The target was a bacterial shikimate kinase: MPPSSPGSDAAGLDAGGRHVVLVGLMGTGKTSVGRRVAQCLGRPFLDSDAQVEARTGRTVREIFESDGEAVFRELEARALADALGRSDLSVIAAAGGVVLDPANRERLRTSATAVWLRAEPSLLVTRIAVGDHRPLLDDDPRQMLARMHEHRGALYDEVAGGRVVDVGSSSIEEAVDAVLELVS

The starting design was a 72-residue minibinder: GLSDSQIFALFDWLELAEDTFIFKAADFLASGKSKEALYESNPEFRAIYDKFQRSLNDVDEAYLEQLERASQ

The two are predicted to dock like this:
């Protein structure tokens, strides 16, 4: 038997030479699924929201209070662009709001294979607010998440080009397998 | 009250807080220990968890502040 080549035990999956980006609303498991997909592909995992504080040295609260929502969205867009600009192909969990900006949608279409992790808003509520009595969540978060889904769903579909994984009752393993199939 | 854009931005901020925690805590949580046990025994996890809780409080405070301004 010839000796195993270096990397014979590495993930042999190749997602077509493009970054893989998971998009979707909060609660769909983008970070958990994304970490596992990255492991399987042998790629770095990036969470674009986690980079905002590292890049600026400022907390999100400081940015939001002093500069407002528009500056927050601009920094979010820069984090996505920086992740997509990396030479080492990555798996990226994108912030739920990145699709609101047409420039970000164009970056995703041209630089990535995007997959929409989709769930019913009623399920997302159970994943976000279990046992939590936070003021923002007291005003019927199901209704708010349903409105976010209605507003953003077509935008997620646009960037994902029909690559959708319904993450409702499926396990993380099933979602990961579905993403790997869609990006191969 | 608040516009959909303002509410959605606060939900996106909440997402950032949760995803940042999951990202930073992943290896600790994979150990199989409860969050309570990790908090008691591991200073690095405690710092991650405390920052997460502060971020959640920040979202709450920002929401309440915006609500108060909108009522004026």
């Amino acid at each position: 038997m010839p000796p195993s080549s270096p990397g014979s035990d590495a993930a042999g999956l190749d997602a077509g030479g493009r970054h893989v980006v998971l998009v979707g609303l909060m609660g769909t498991g983008k970070t958990s699924v994304g970490r596992r997909v990255a492991q399987c592909l042998g790629r770095p995992f990036l969470d674009s929201d986690a980079q905002v504080e590292a890049r600026t040295g400022r907390t999100v609260r400081e940015i939001f209070e002093s500069d407002g929502e528009a500056v927050f969205r601009e920094l979010e867009a820069r984090a996505l662009a920086d992740a997509l600009g990396r030479s080492d192909l990555s798996v990226i969990a994108a912030a739920g709001g990145v699709v609101l900006d047409p420039a970000n949608r164009e970056r995703l279409r041209t630089s990535a294979t995007a997959v929409w992790l989709r769930a019913e808003p009623s399920l997302l509520v159970t994943r976000i607010a279990v046992g939590d009595h936070r003021p923002l969540l007291d005003d019927d978060p199901r209704q708010m998440l349903a409105r976010m889904h209605e507003h953003r769903g077509a935008l997620y579909d646009e960037v994902a080009g029909g690559r959708v994984v319904d993450v409702g009752s499926s396990s993380i393993e099933e979602a990961v397998d579905a993403v790997l199939e869609l990006v191969s | 009250g608040l516009s959909d854009s303002q509410i959605f931005a606060l939900f996106d901020w909440l997402e950032l807080a949760e995803d940042t925690f999951i990202f930073k805590a992943a290896d600790f949580l994979a150990s199989g220990k409860s969050k309570e046990a990790l908090y008691e025994s591991n200073p690095e996890f405690r710092a991650i968890y405390d920052k997460f809780q502060r971020s959640l409080n920040d979202v709450d405070e920002a929401y309440l502040e915006q609500l108060e301004r909108a009522s004026q």

The binder's first helix lay across the site, meeting a hydrophobic patch around target L136, M144 and M148 and charged target residues including K30, D47, D49, R73 and R152. Its third helix ran past target R61, F64 and the loop carrying R134 and P135. All structures and binding effects here are model predictions, and experiments might show something different.

## Variant 1: D19S+I22E

With D19S+I22E in the first helix, the binder was predicted to bind more strongly than the start. Binder D19 had sat near target D47 and D49, so a neutral serine that only grazed them plausibly relieved repulsion. Binder E22 rested on target T31, as the isoleucine had. Neither replacement was tested alone, and both entered the working design.

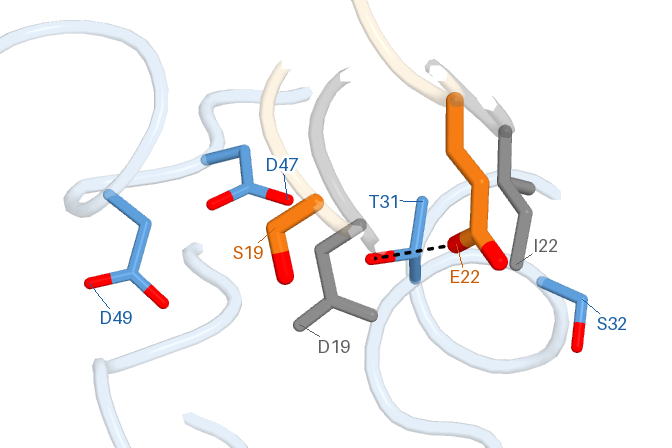
D19S+I22E beside target T31, S32, D47 and D49, with old side chains gray, new ones orange and target residues blue. The close-ups each come from a single predicted structure, whose polar contacts are dashed; a bond that most other predictions lack is treated as absent in the text.

## Variant 2: L14V+A62F

Predicted binding by the L14V+A62F variant surpassed that of the working design. The valine kept target M26 but lost I128. On the third helix, where alanine had made no steady contact, phenylalanine reached target F64 and E65. That added packing seemed the likelier cause, though the pair could not prove it. Both were kept.

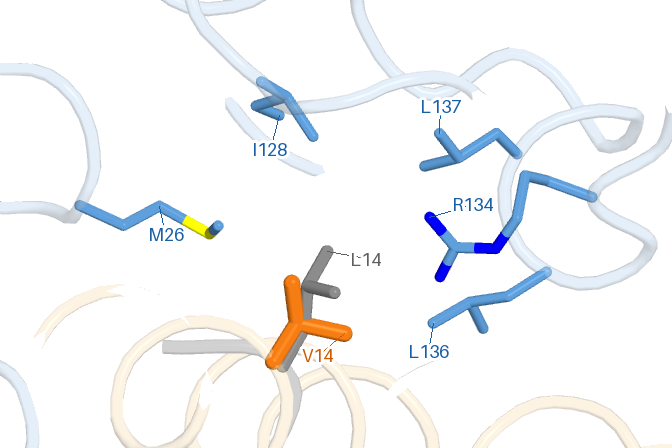
L14V among target M26, I128, R134, L136 and L137.

## Variant 3: W13F

W13F came out looser than the working design in the prediction and was dropped. The smaller first-helix ring kept target V60 and F64 and found I63 and F72, but lost R61. The broad indole may cover this helical surface better.

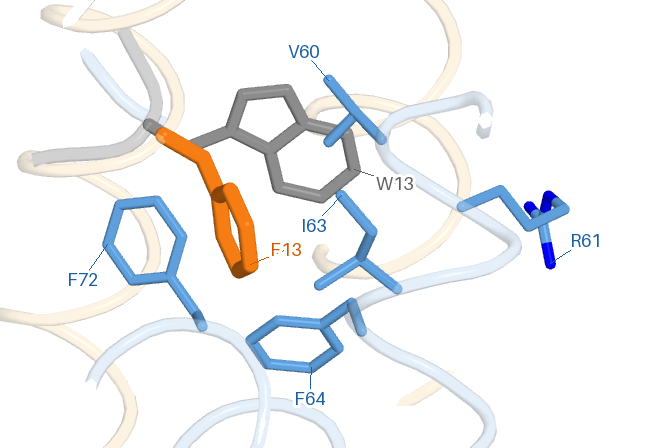
W13F with target V60, R61, I63, F64 and F72.

## Variant 4: F8I+D12W

Once F8I+D12W was in the sequence, predicted affinity was far lower. Binder F8 had nestled among target M144, R147, M148 and H151, while binder D12 formed salt bridges with target R73 and R152. The variant could not be placed reliably, so its contacts were unknown, though a bulky neutral ring would be a poor partner for those arginines.

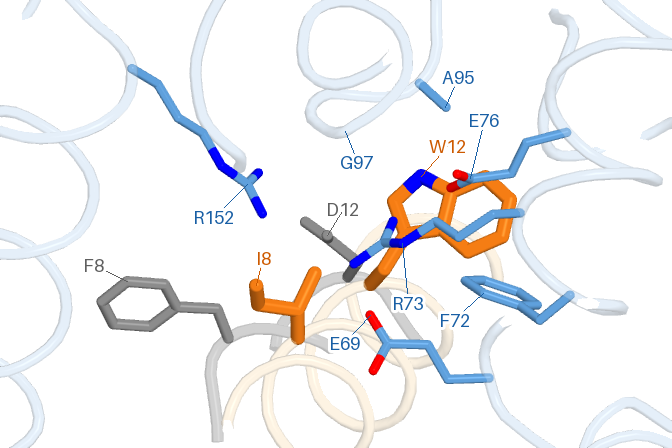
F8I+D12W laid onto the earlier design's pose, near target F72, R73, E76 and R152.

## Variant 5: F23V

When F23V was introduced, modelled binding improved. Late in the first helix, valine retained target D47 and A50 while giving up F45. Binder L16 also gained target E53, and binder E18 gained target A129, suggesting that less bulk let the helix settle closer. F23V joined the working design.

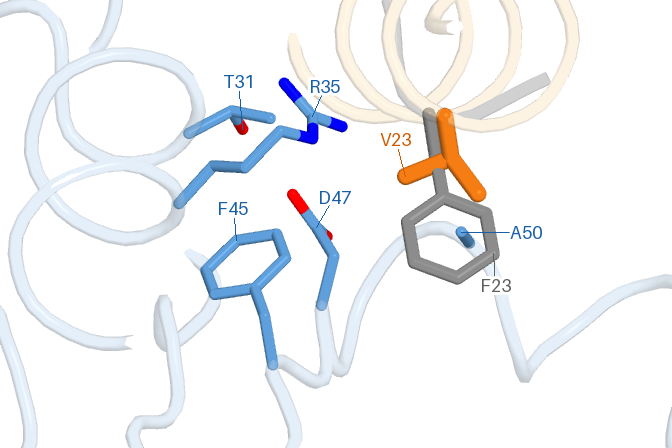
F23V near target T31, R35, F45, D47 and A50.

## Variant 6: I7W+F62L

What I7W+F62L produced was weaker predicted binding. Near the start of the first helix, tryptophan kept target M144 and added L136. The leucine held target F64 but no longer reached target E65, and binder W13 slipped off target R61. Either replacement could have been responsible, and neither was kept.

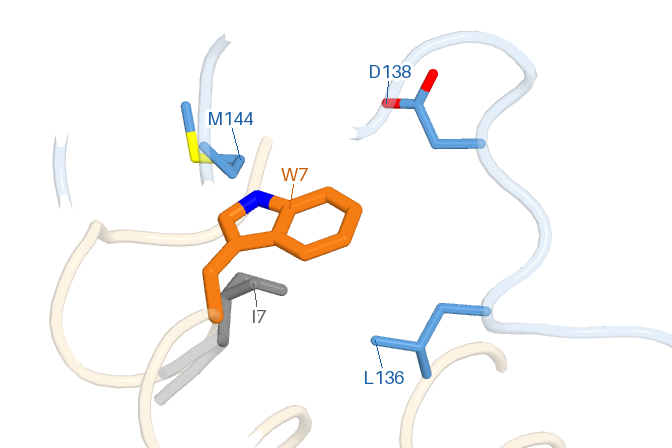
I7W beside target L136, D138 and M144.

## Variant 7: I7M+E22T

The binder carrying I7M+E22T was computed to bind about as strongly as the working design, which stayed as it was. Methionine extended from target M144 to L136, and threonine lay against target T31 as glutamate had. The charge at binder position 22 therefore looked dispensable.

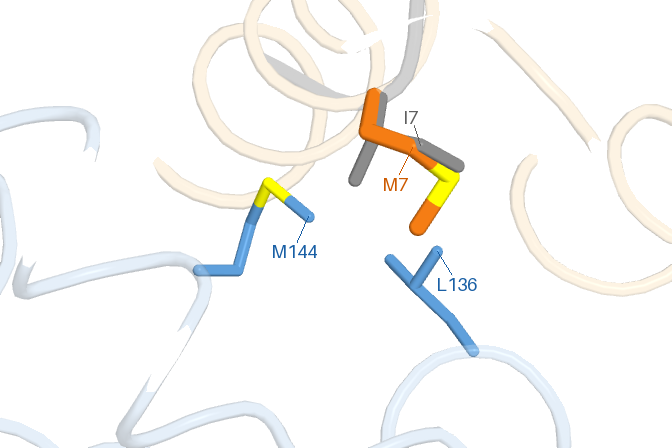
I7M with target L136 and M144.

## Variant 8: D12H

Computed binding by the D12H variant trailed far behind that of the working design. Histidine touched target F72 and hydrogen-bonded to E76, but forfeited the salt bridges to target R73 and R152. Binder F8 and F11 lost some packing too. This lone replacement argued that pairing a carboxylate with those arginines far outweighed any repulsion from target E76.

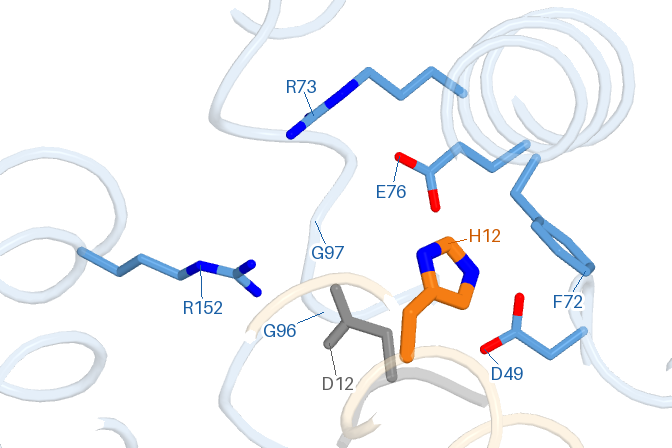
D12H among target F72, R73, E76 and R152.

## Variant 9: I7M

I7M alone was practically indistinguishable from the working design in predicted binding and was not adopted. Methionine again added target L136 to the existing M144 contact. Binder L10, F11 and Y63 already covered that leucine, perhaps leaving little to gain.

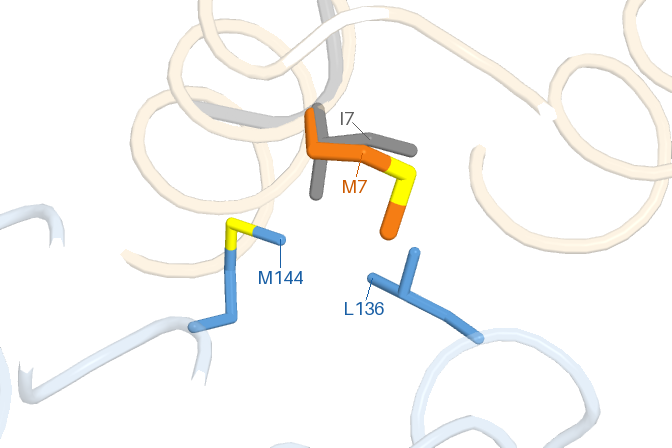
I7M next to target L136 and M144.

## Variant 10: S5K

With S5K in place, expected affinity was essentially unchanged, and serine stayed. It had only brushed target E69, whereas lysine formed a salt bridge there. Binder E18 meanwhile lost target A129. That loss, or the cost of ordering and desolvating a lysine, may have cancelled the benefit.

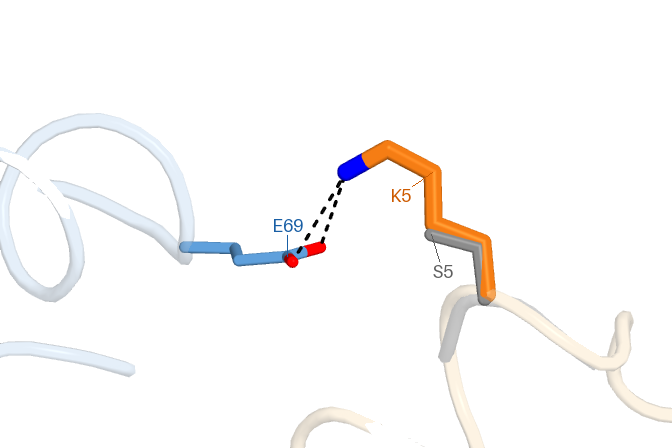
S5K beside target E69.

## Variant 11: F62L

When F62L was introduced by itself, predicted binding weakened. Leucine again kept target F64 and lost target E65, suggesting that a flat aromatic ring spans this helix better than a branched chain. This supported a role for binder F62 in variant 2 and could explain variant 6 without blaming the tryptophan.

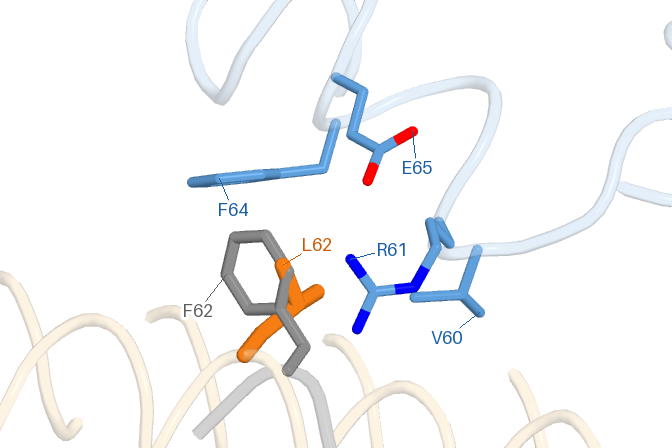
F62L with target V60, R61, F64 and E65.

## Variant 12: F8W+E15K

F8W+E15K produced far weaker modelled binding. Tryptophan kept most of the phenylalanine's partners but lost target R147. Binder E15 had paired with target K30 and hydrogen-bonded to the backbone of target G96. Lysine lost both interactions and put a like charge beside K30, although it gained a salt bridge to target D49. The charge reversal was the likelier culprit, but was not isolated.

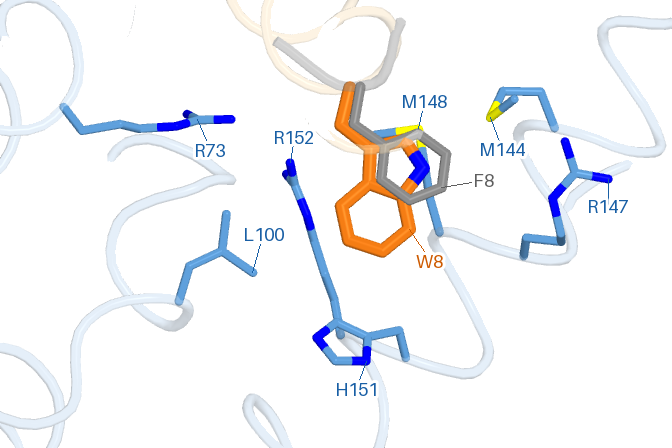
F8W among target M144, R147, M148 and H151.

## Variant 13: S5N+V14L

With S5N+V14L, the binder was expected to bind about as strongly as the working design, and neither replacement was retained. Asparagine merely skimmed target E69 and H151, while leucine sat on target M26 as valine had. Restoring leucine at no apparent cost suggested that L14V had contributed little in variant 2.

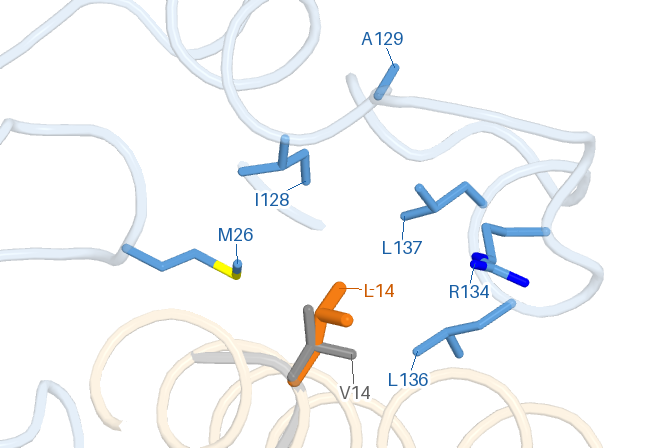
V14L near target M26, I128, A129 and L137.

## Variant 14: V23E+D58R

Predicted binding by the V23E+D58R variant fell far short of the working design's. Glutamate gave up valine's packing against target D47 and A50 and brought negative charge toward an acidic surface. On the third helix, arginine lost the aspartate's salt bridge to target R61 and scarcely reached target T59. Both looked electrostatically unfavorable, and their effects could not be separated.

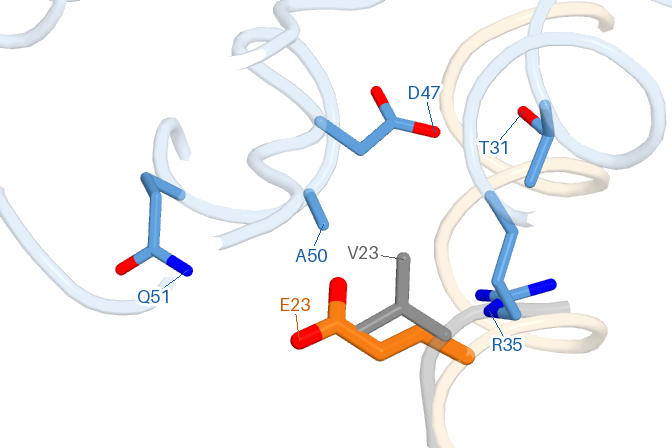
V23E beside target R35, D47, A50 and Q51.

## Variant 15: D12E+E15Q

D12E+E15Q was modelled as far looser than the working design. The longer acid at binder position 12 still bridged target R73 and R152. Glutamine stayed on target M26 but lost the K30 salt bridge and the G96 backbone hydrogen bond. Alongside variant 12, this pointed to the charge of binder E15, although lengthening residue 12 might also have displaced the helix, since binder L16 lost target V52 and E53.

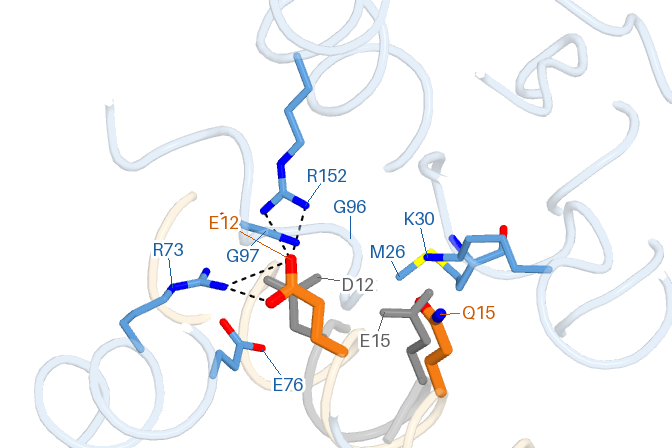
D12E+E15Q with target M26, K30, R73, G96 and R152.

## Variant 16: V14S+E65R

Once V14S+E65R was in the binder, computed affinity was about the same, and the pair was set aside. Serine traded packing on target M26 for a hydrogen bond to target R134. The binder's glutamate had been attracted to target R61 and repelled by target E65. Arginine reversed those relationships, plausibly an even exchange.

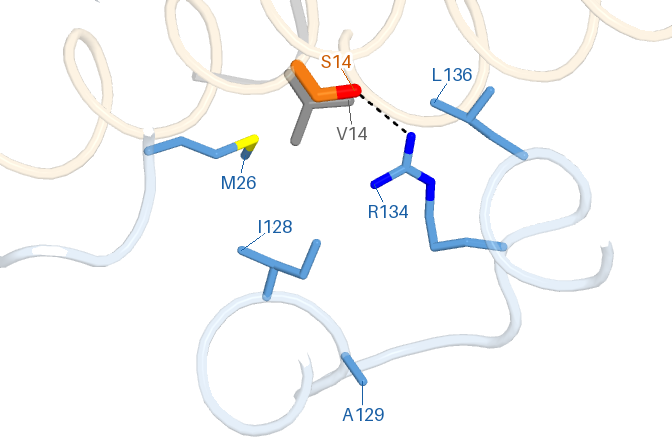
V14S among target M26, I128, A129, R134 and L136.

## Variant 17: L64F

When L64F was introduced into the third helix, predicted binding stayed about the same, so leucine remained. Either side chain leaned on target P135, and this loop proline apparently offered a larger ring little extra surface. New hydrogen bonds from binder Q53 and N57 to target R134 brought no evident benefit.

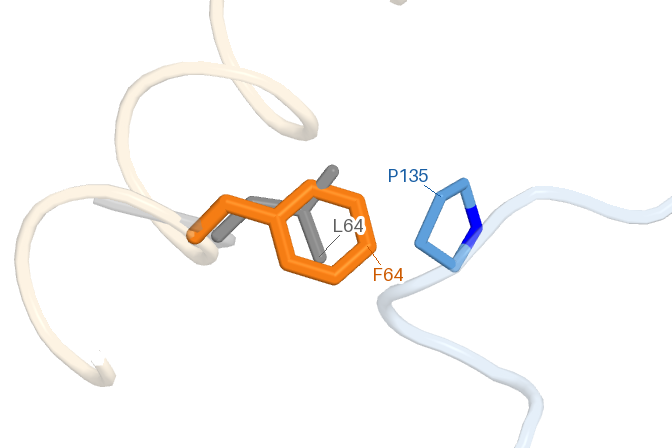
L64F against target P135.

## The final design

The best design carried L14V+D19S+I22E+F23V+A62F and was predicted to bind far more strongly than the start: GLSDSQIFALFDWVELAESTFEVKAADFLASGKSKEALYESNPEFRAIYDKFQRSLNDVDEFYLEQLERASQ

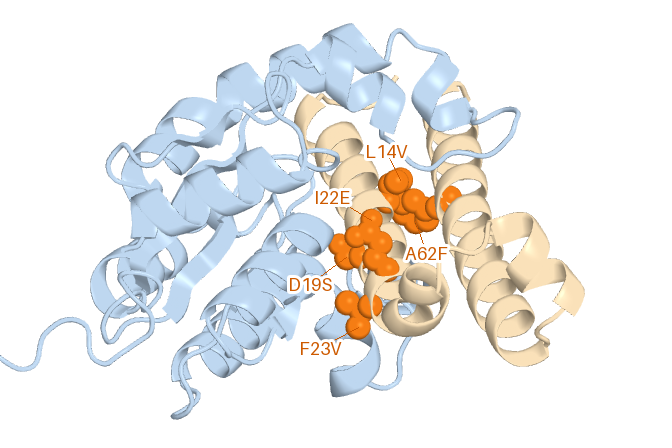
The whole final complex, with the target pale blue, the binder pale orange and side chains that differ from the start as orange spheres.

The predictions favor a first helix with precisely placed acids: binder D12 against target R73 and R152 and, on evidence from paired replacements, binder E15 against target K30 and the G96 backbone. Beside them, binder F8 and F11 filled the hydrophobic patch around target M144 and M148, though F8 was never changed alone and F11 never changed. Around target F64, the models preferred tryptophan to phenylalanine at binder position 13 and phenylalanine to leucine at position 62.

Facing target D47, D49 and A50, they favor small neutral side chains, valine at binder position 23 and probably serine at 19, while target R61 probably wants an acid at binder position 58. Binder positions 5, 7, 14, 22, 64 and 65 tolerated some variation, and extra contacts there brought no clear predicted gain. The changes to avoid are those that remove the acids serving the target's basic residues, shrink the aromatics at binder positions 13 and 62, or push bulk or negative charge toward target D47.